# Reshaping a nanobody against a UPF0734 protein

Our target was the UPF0734 protein DDB_G0273871/DDB_G0273177.

Target sequence: MDSCDYKSYAQALDLVNDKELIEEYKKYHKNVWKEVNEALCSIGIKKMKIFLLGTHLFMYYEARADFDPKIDFQKYTELTPKANEWDNLMRKFQQKISDIPENQLGEWWSPMDLVYDLDWFKQQQ

Starting nanobody, numbered sequentially along the chain: QLQLVESGGGLVQAGGSMRLSCAASRNVKIIEYGWHRQAPGKQRELVAKIKDGSTYYADSVKGRFTISRDNTKNTVYLQMNSLKVEDTAVYYCAAIWGLLGQVYWGQGTQVTVSS

A model of the two together, with the target as the first chain:
Amino acid sequence: MDSCDYKSYAQALDLVNDKELIEEYKKYHKNVWKEVNEALCSIGIKKMKIFLLGTHLFMYYEARADFDPKIDFQKYTELTPKANEWDNLMRKFQQKISDIPENQLGEWWSPMDLVYDLDWFKQQQ
Amino acid sequence: QLQLVESGGGLVQAGGSMRLSCAASRNVKIIEYGWHRQAPGKQRELVAKIKDGSTYYADSVKGRFTISRDNTKNTVYLQMNSLKVEDTAVYYCAAIWGLLGQVYWGQGTQVTVSS
Repeated sequence: MDSCDYKSYAQALDLVNDKELIEEYKKYHKNVWKEVNEALCSIGIKKMKIFLLGTHLFMYYEARADFDPKIDFQKYTELTPKANEWDNLMRKFQQKISDIPENQLGEWWSPMDLVYDLDWFKQQQ
Repeated sequence: QLQLVESGGGLVQAGGSMRLSCAASRNVKIIEYGWHRQAPGKQRELVAKIKDGSTYYADSVKGRFTISRDNTKNTVYLQMNSLKVEDTAVYYCAAIWGLLGQVYWGQGTQVTVSS
């Protein structure tokens, strides 16, 4: 029986409310640069999906059990100069979620709390 | 790994001025810088932040402090004028950078304002 120990993550971000920029953002994500995709896989990302509702992005990803977003996304930027170029390009489309008060610095991809996991029931079994 | 190194802290008399600097160790485009401070027994608070040309200041420092950045040196500054004893704290540089836009922190520099 194969045991795949993953950690899962959910993070939120908004797009600038401009219809042309939103369509351009979606177009870039249909053909993400090869070097960016390879770097994400290389740091231990197993699955990554970004969903959009209106201007609201939700990113879900799964990674190896010892993954640490603060450390491993730094490694991502060291694997290829295309990582920084992609990150810089994305900034024109993105903005912080409105829930972050002006008096806080706040991360852009804001981590979300895990409030339910069916596995909590299964682990009790 | 992105490292932030603060400098310019120390002892200053009330009414005086001081300039803090913070240099990033990598030549990357920092999205946003912030200066925070933490006085003994208090929570860390945002003092100022800058994204492109847009700035924010805490009410307690408006008109006295100025944040600025030099992108060619990957450096952010905090000019502190008309200093008060209440401004005594460890000042921390922070930067937002990378794919997730995570916050990176400096080690802090002590600013002490004496009467």

All structures and binding outcomes here were predicted by computation, not measured.

## 1. Positions 100 and 104

We began in the binder's CDR3 loop, with alanine in place of Leu100 and asparagine in place of Tyr104. Leu100 had touched target Phe73 and Trp109, sharing a backbone hydrogen bond with the latter, while Tyr104 lay against target Gln74.

Predicted binding with these substitutions held. Ala100 kept only Phe73, and Asn104 made no lasting contact. Binder Leu99 now reached Trp109, perhaps compensating. The starting design remained the parent sequence.

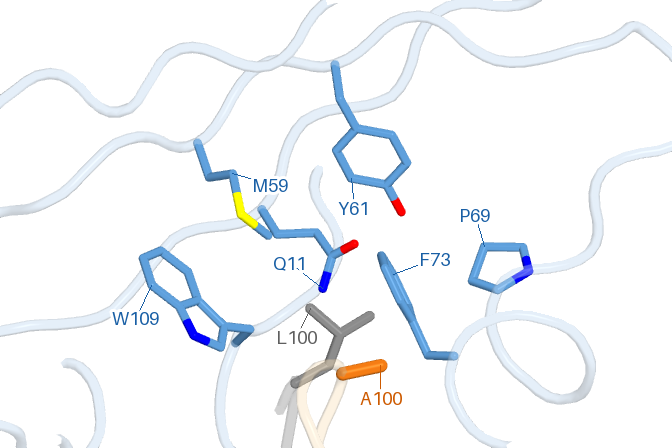
Alanine (orange) in place of Leu100 (gray), with target residues in blue, including Phe73 and Trp109. These views use one predicted model apiece and draw its polar contacts as dashes; the text goes by what most predictions agree on, which may be fewer bonds.

## 2. Positions 96 and 98

Next came glutamate in place of Ile96 and arginine in place of Gly98, both in CDR3. Ile96 had rested on target Leu105 and Trp108, and the glycine's backbone had hydrogen-bonded to target Arg91.

The outcome was a large loss of predicted binding. The complex could not be modelled reliably, leaving no contacts to interpret. A charge against nonpolar side chains, or one arginine beside another, could each have been costly.

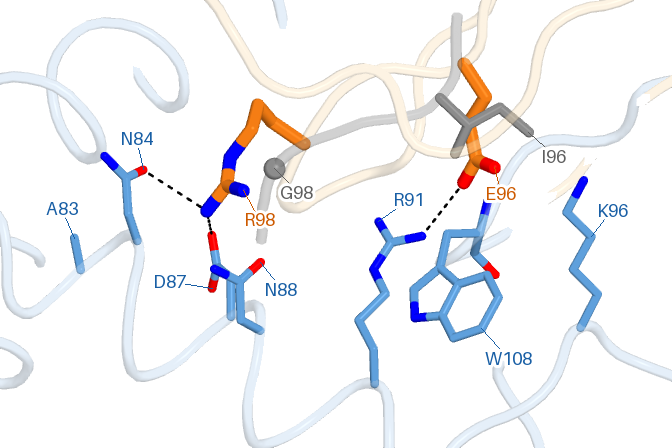
Arginine in place of Gly98 and glutamate in place of Ile96, with target Asp87, Arg91 and Trp108.

## 3. Positions 100 and 104

This variant put phenylalanine in place of Leu100, which had touched target Phe73 and Trp109, and serine in place of Tyr104, the neighbor of target Gln74.

Its predicted engagement with the target likely faded. Phe100 kept the leucine's contacts and added target Leu40 and Met59, but Ser104 had no stable partner, and binder Leu99 lost Phe73. The ring may have crowded its neighbor, although the serine could share the blame.

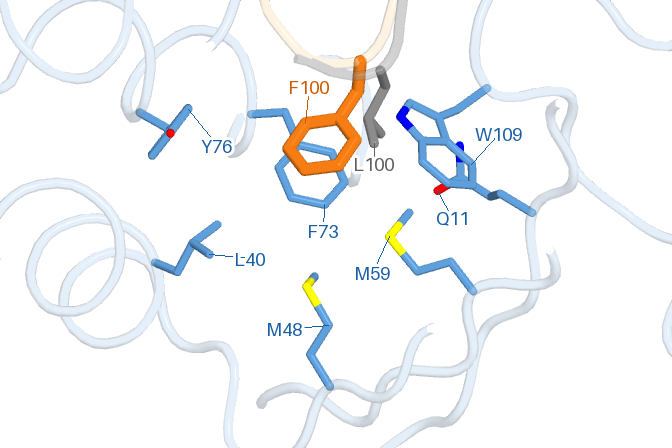
Phenylalanine in place of Leu100, with target Leu40, Met59, Phe73 and Trp109.

## 4. Positions 96 and 101

Here we had valine in place of Ile96 and aspartate in place of Gly101. The isoleucine had covered target Leu105 and Trp108, and the glycine had paired with the Trp108 backbone.

With both in place, the modelled binder plausibly bound worse. The shorter Val96 reached only Leu105. Asp101 touched Trp108 and formed a salt bridge with target Arg91, but the backbone pairing disappeared. The new charge pair apparently could not repay those losses.

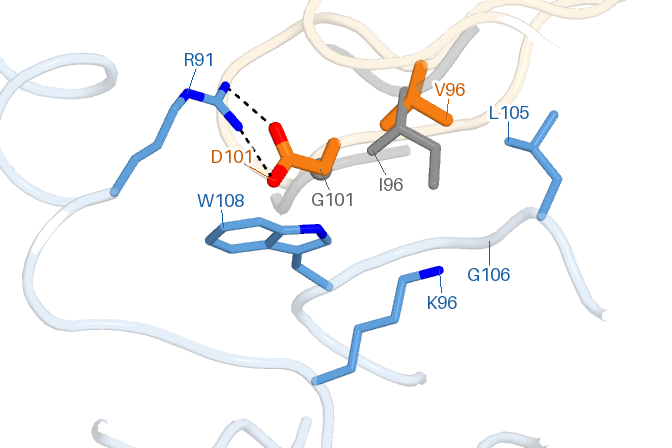
Aspartate in place of Gly101 and valine in place of Ile96, with target Arg91, Leu105 and Trp108.

## 5. Positions 97 and 102

Still in CDR3, isoleucine went in place of Trp97 and glutamate in place of Gln102. Trp97 had leaned on target Gln74 and Thr77, and Gln102 on target Lys70 and Glu107.

Predicted binding with this pair worsened. Ile97 found no steady contact, and binder Glu102 kept Lys70 but lost Glu107. Isoleucine was perhaps too small to replace the ring, and the two glutamates may have repelled each other.

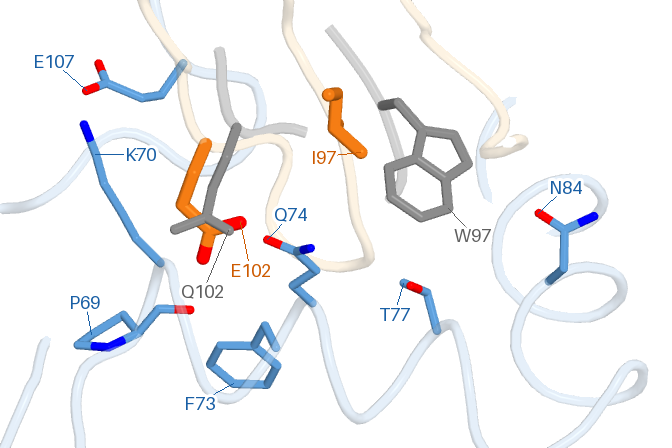
Glutamate in place of Gln102 and isoleucine in place of Trp97, with target Lys70, Gln74, Thr77 and Glu107.

## 6. Positions 96 and 102

Now leucine stood in place of both Ile96 and Gln102. The former had contacted target Leu105 and Trp108, the latter target Lys70 and Glu107.

The outcome was a gain in predicted binding. Leu96 touched Leu105 and Glu107, while Leu102 kept the glutamine's partners and added target Pro69. New hydrogen bonds joined the backbone of binder Val103 to Glu107, and binder Tyr104 to the Lys70 backbone. Leucine probably suited the proline ring and the hydrocarbon stems of these charged residues. This variant became the parent sequence.

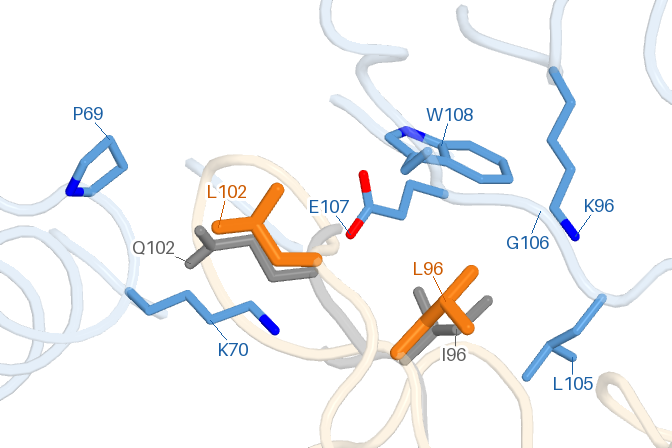
Leucine in place of both Gln102 and Ile96, with target Pro69, Lys70, Leu105 and Glu107.

## 7. Positions 96 and 103

The next variant had isoleucine back in place of Leu96 and threonine in place of Val103. Both old residues had touched target Leu105 and Glu107, and the valine's backbone had bonded to target Lys70 and Glu107.

Its modelled engagement likely weakened. Ile96 regained target Trp108. Thr103 kept the backbone bonds and added a hydrogen bond to Glu107, but lost Leu105. Position 103 may have preferred a nonpolar side chain, or position 96 the shape of leucine.

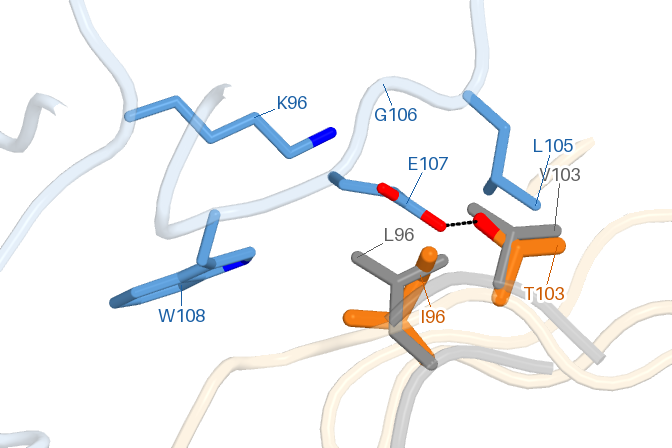
Threonine in place of Val103 and isoleucine in place of Leu96, with target Leu105, Glu107 and Trp108.

## 8. Positions 29 and 56

Moving to the other loops, we had asparagine in place of Lys29 in CDR1 and tryptophan in place of Tyr56 in CDR2. Lys29 had met target Asn88, and Tyr56 had lain against target Glu102 and Asn103.

With these in place, the binder plausibly bound better in the prediction. Asn29 hydrogen-bonded to Asn88, Trp56 kept the tyrosine's partners, and binder Leu100 reached target Gln11. Either the amide pairing or the broader ring could have helped. Both substitutions entered the parent sequence.

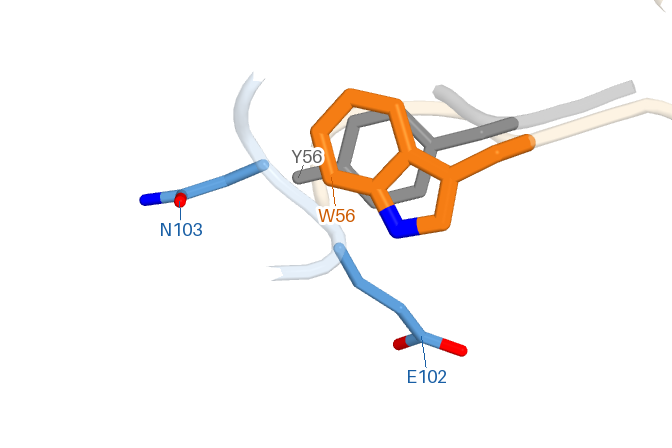
Tryptophan in place of Tyr56, with target Glu102 and Asn103.

## 9. Positions 56 and 96

Two original residues then returned: tyrosine in place of Trp56, which had covered target Glu102 and Asn103, and isoleucine in place of Leu96, which had touched target Leu105 and Glu107.

Predicted binding with these reversions worsened sharply. Tyr56 kept the same partners, Ile96 exchanged Glu107 for target Trp108, and binder Leu100 lost target Gln11. Such modest shifts hardly explained the drop, but at least one of Trp56 and Leu96 evidently mattered.

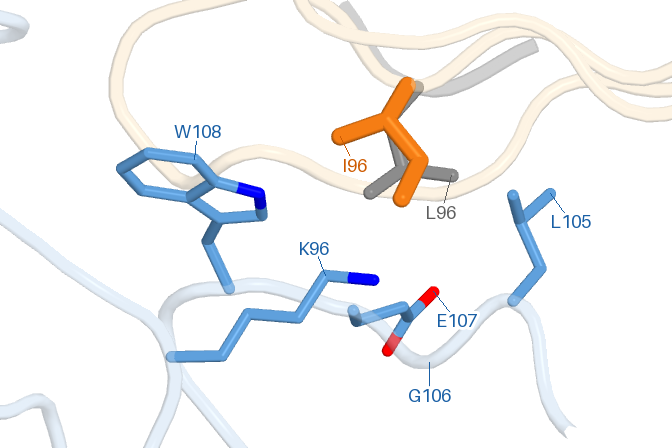
Isoleucine in place of Leu96, with target Leu105, Glu107 and Trp108.

## 10. Positions 98 and 103

This time aspartate went in place of Gly98 and tyrosine in place of Val103. The glycine's backbone had bonded to target Arg91. The valine had rested on target Glu107, its backbone bonding there and to target Lys70.

The computed outcome was a large loss of binding. Asp98 only grazed target Phe73, Thr77 and Asp87. Tyr103 lay along target Leu105, Gly106 and Glu107, bonding to the backbone of the first two, but both positions lost their former hydrogen bonds. Binder Leu96 also left Leu105, suggesting that added bulk had unsettled the loop.

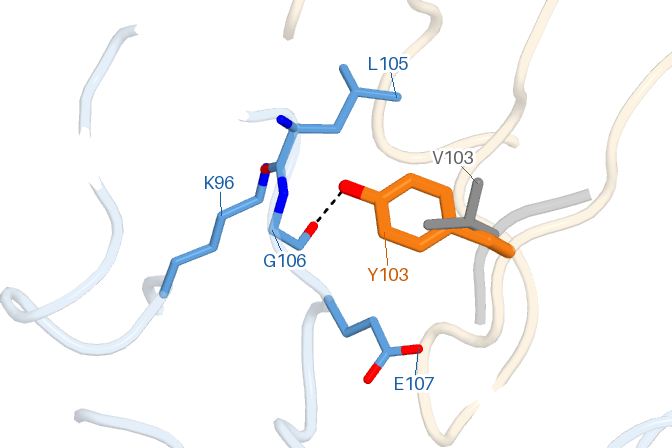
Tyrosine in place of Val103, with target Leu105, Gly106 and Glu107.

## 11. Positions 32 and 103

Next were tryptophan in place of Glu32 in CDR1 and isoleucine in place of Val103. Glu32 had formed a salt bridge with target Lys96 and touched target Leu105. Val103 had contacted target Lys70 and Glu107.

This variant's predicted engagement likely faded. Trp32 kept Leu105 without the salt bridge, while Ile103 added target Gly106 but lost the backbone bond to Glu107. Leaving target Lys96 without its acidic partner, close to binder Lys49, was a plausible cost.

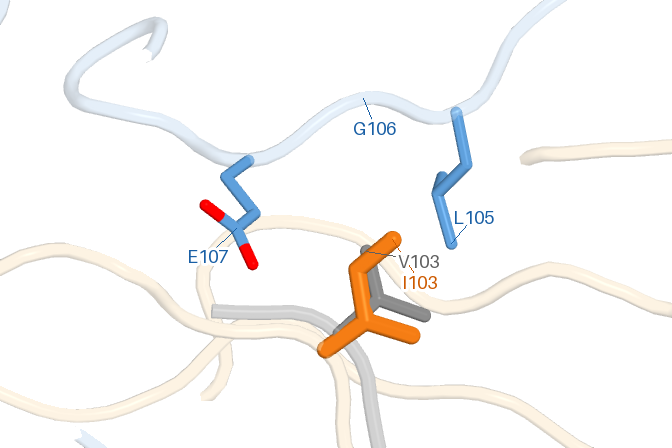
Isoleucine in place of Val103, with target Leu105, Gly106 and Glu107.

## 12. Positions 51 and 53

In CDR2 came arginine in place of Lys51, which had leaned on target Trp108, and threonine in place of Gly53, which had no regular partner.

With these in place, the modelled binder plausibly bound about the same. Arg51 still met Trp108, and Thr53 remained unengaged. One long, positive side chain seemed to serve as well as another. The parent sequence stayed unchanged.

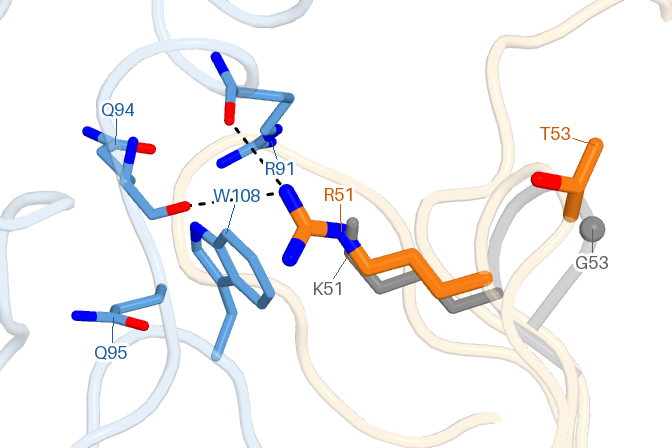
Arginine in place of Lys51 and threonine in place of Gly53, with target Arg91, Gln94, Gln95 and Trp108.

## 13. Positions 32 and 102

Tryptophan in place of Glu32 appeared again, now with tyrosine in place of Leu102. Glu32 had paired with target Lys96 and touched Leu105, while Leu102 had spanned target Pro69, Lys70 and Glu107.

Predicted binding with this combination worsened greatly. Trp32 again kept only Leu105, and Tyr102 hydrogen-bonded to target Gln11 but lost Lys70. The missing salt bridge probably hurt, and the rigid ring may have fitted less well than leucine.

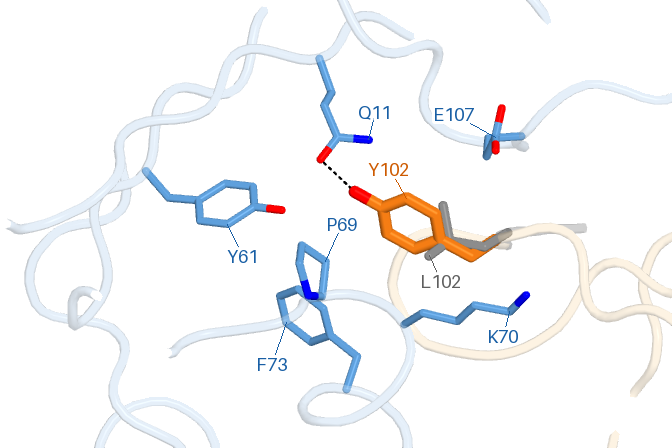
Tyrosine in place of Leu102, with target Gln11, Pro69, Lys70 and Glu107.

## 14. Positions 99 and 103

Here phenylalanine stood in place of Leu99 and isoleucine in place of Val103. Leu99 had sat among target Phe73, Tyr76 and Asp87, and Val103 had contacted target Lys70 and Glu107.

The outcome was a gain in predicted binding. Phe99 kept the leucine's partners, bonded through its backbone to Asp87, and reached target Leu40, Met48 and Met59. Ile103 retained the backbone bonds and lay along target Leu105, Gly106 and Glu107. The ring probably filled a hydrophobic pocket more completely, although its effect was never isolated. Both substitutions joined the parent sequence.

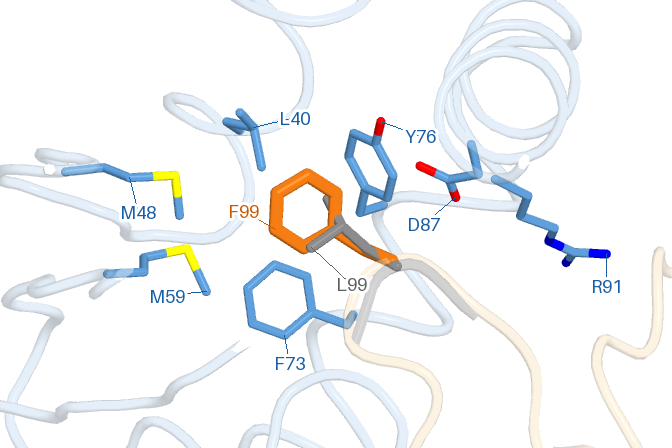
Phenylalanine in place of Leu99, with target Leu40, Met48, Met59, Phe73 and Tyr76.

## 15. Positions 31 and 103

Tyrosine then went in place of both Ile31 in CDR1 and Ile103. Ile31 had touched target Arg91 and Trp108, and Ile103 had covered target Leu105 through Glu107.

This variant's predicted engagement likely fell steeply. Both tyrosines preserved the old contacts, and Tyr103 even hydrogen-bonded to target Lys96. Yet binder Leu96 lost Leu105, just as in variant 10. That repetition suggested crowding by Tyr103, without clearing Tyr31.

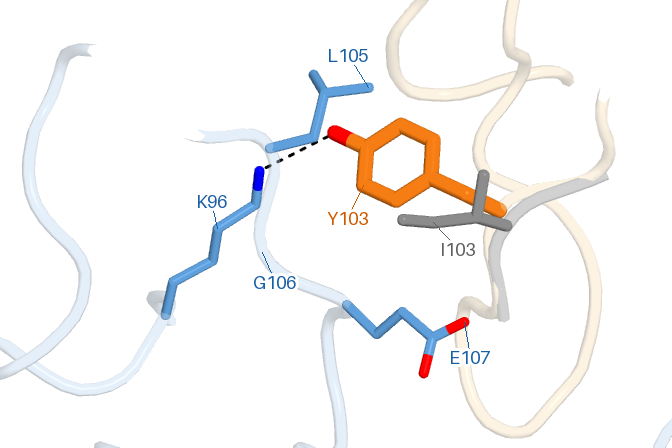
Tyrosine in place of Ile103, with target Lys96, Leu105, Gly106 and Glu107.

## 16. Positions 101 and 103

This variant carried lysine in place of Gly101, the backbone partner of target Trp108, and proline in place of Ile103, which had covered target Leu105 through Glu107 and bonded to Lys70 and Glu107.

With these in place, the modelled binder plausibly bound worse. Lys101 kept the backbone pairing and hydrogen-bonded to target Gln94. Pro103 lost Leu105, Gly106 and the bond to Glu107, the last presumably because proline has no amide hydrogen. Binder Leu96 also lost Glu107 and Trp108, so either substitution may have shifted the loop.

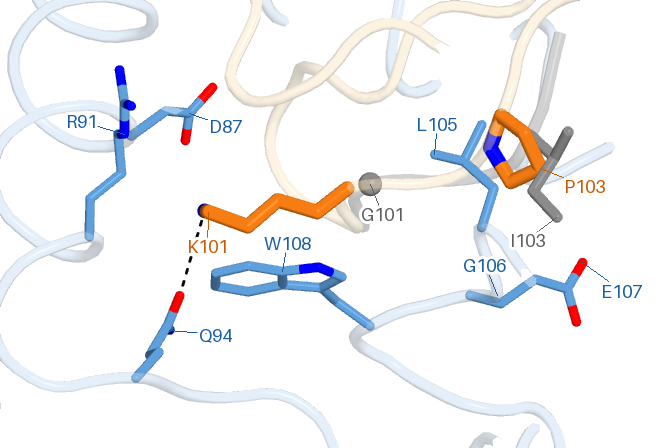
Proline in place of Ile103 and lysine in place of Gly101, with target Gln94, Leu105, Glu107 and Trp108.

## What the predictions favored

The best design was variant 14, predicted to bind far better than the start. It carried the new residues Asn29, Trp56, Leu96, Phe99, Leu102 and Ile103.

Final sequence: QLQLVESGGGLVQAGGSMRLSCAASRNVNIIEYGWHRQAPGKQRELVAKIKDGSTWYADSVKGRFTISRDNTKNTVYLQMNSLKVEDTAVYYCAALWGFLGLIYWGQGTQVTVSS

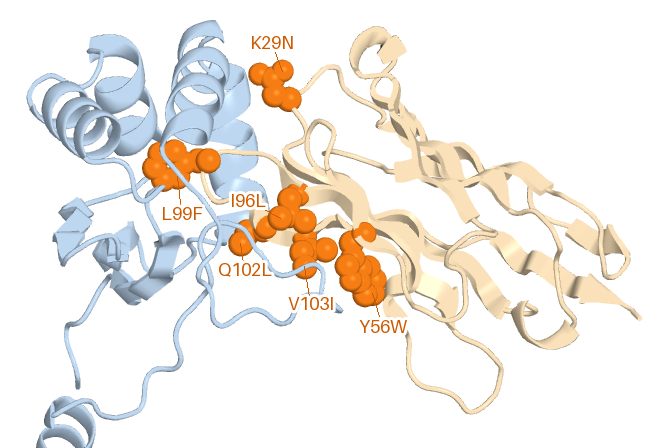
The final complex, with the target pale blue, the binder pale orange and side chains that differ from the start as orange spheres.

So what did this target want? Substitutions always came in pairs, so preferences at single positions remained inferences. The predictions chiefly favored well-fitted nonpolar side chains in CDR3: phenylalanine at 99 for the pocket around target Met48 and Phe73, leucine at 102 against target Pro69 and Lys70, and leucine at 96 with isoleucine at 103 along the target loop around Leu105. They also favored keeping binder Trp97 and the glycines at 98 and 101, with leucine at 100, where alanine was tolerated.

Outside CDR3, they favored glutamate at 32 facing target Lys96 and tryptophan at 56 against target Glu102 and Asn103. Binder Asn29 was less certain, since its contact did not persist in the final model.

They disfavored variants with new charges in CDR3, aromatic rings at 100, 102 or 103, threonine or proline at 103, or a broken salt bridge at 32. An extra hydrogen bond or salt bridge seldom made up for disturbing the fit of CDR3.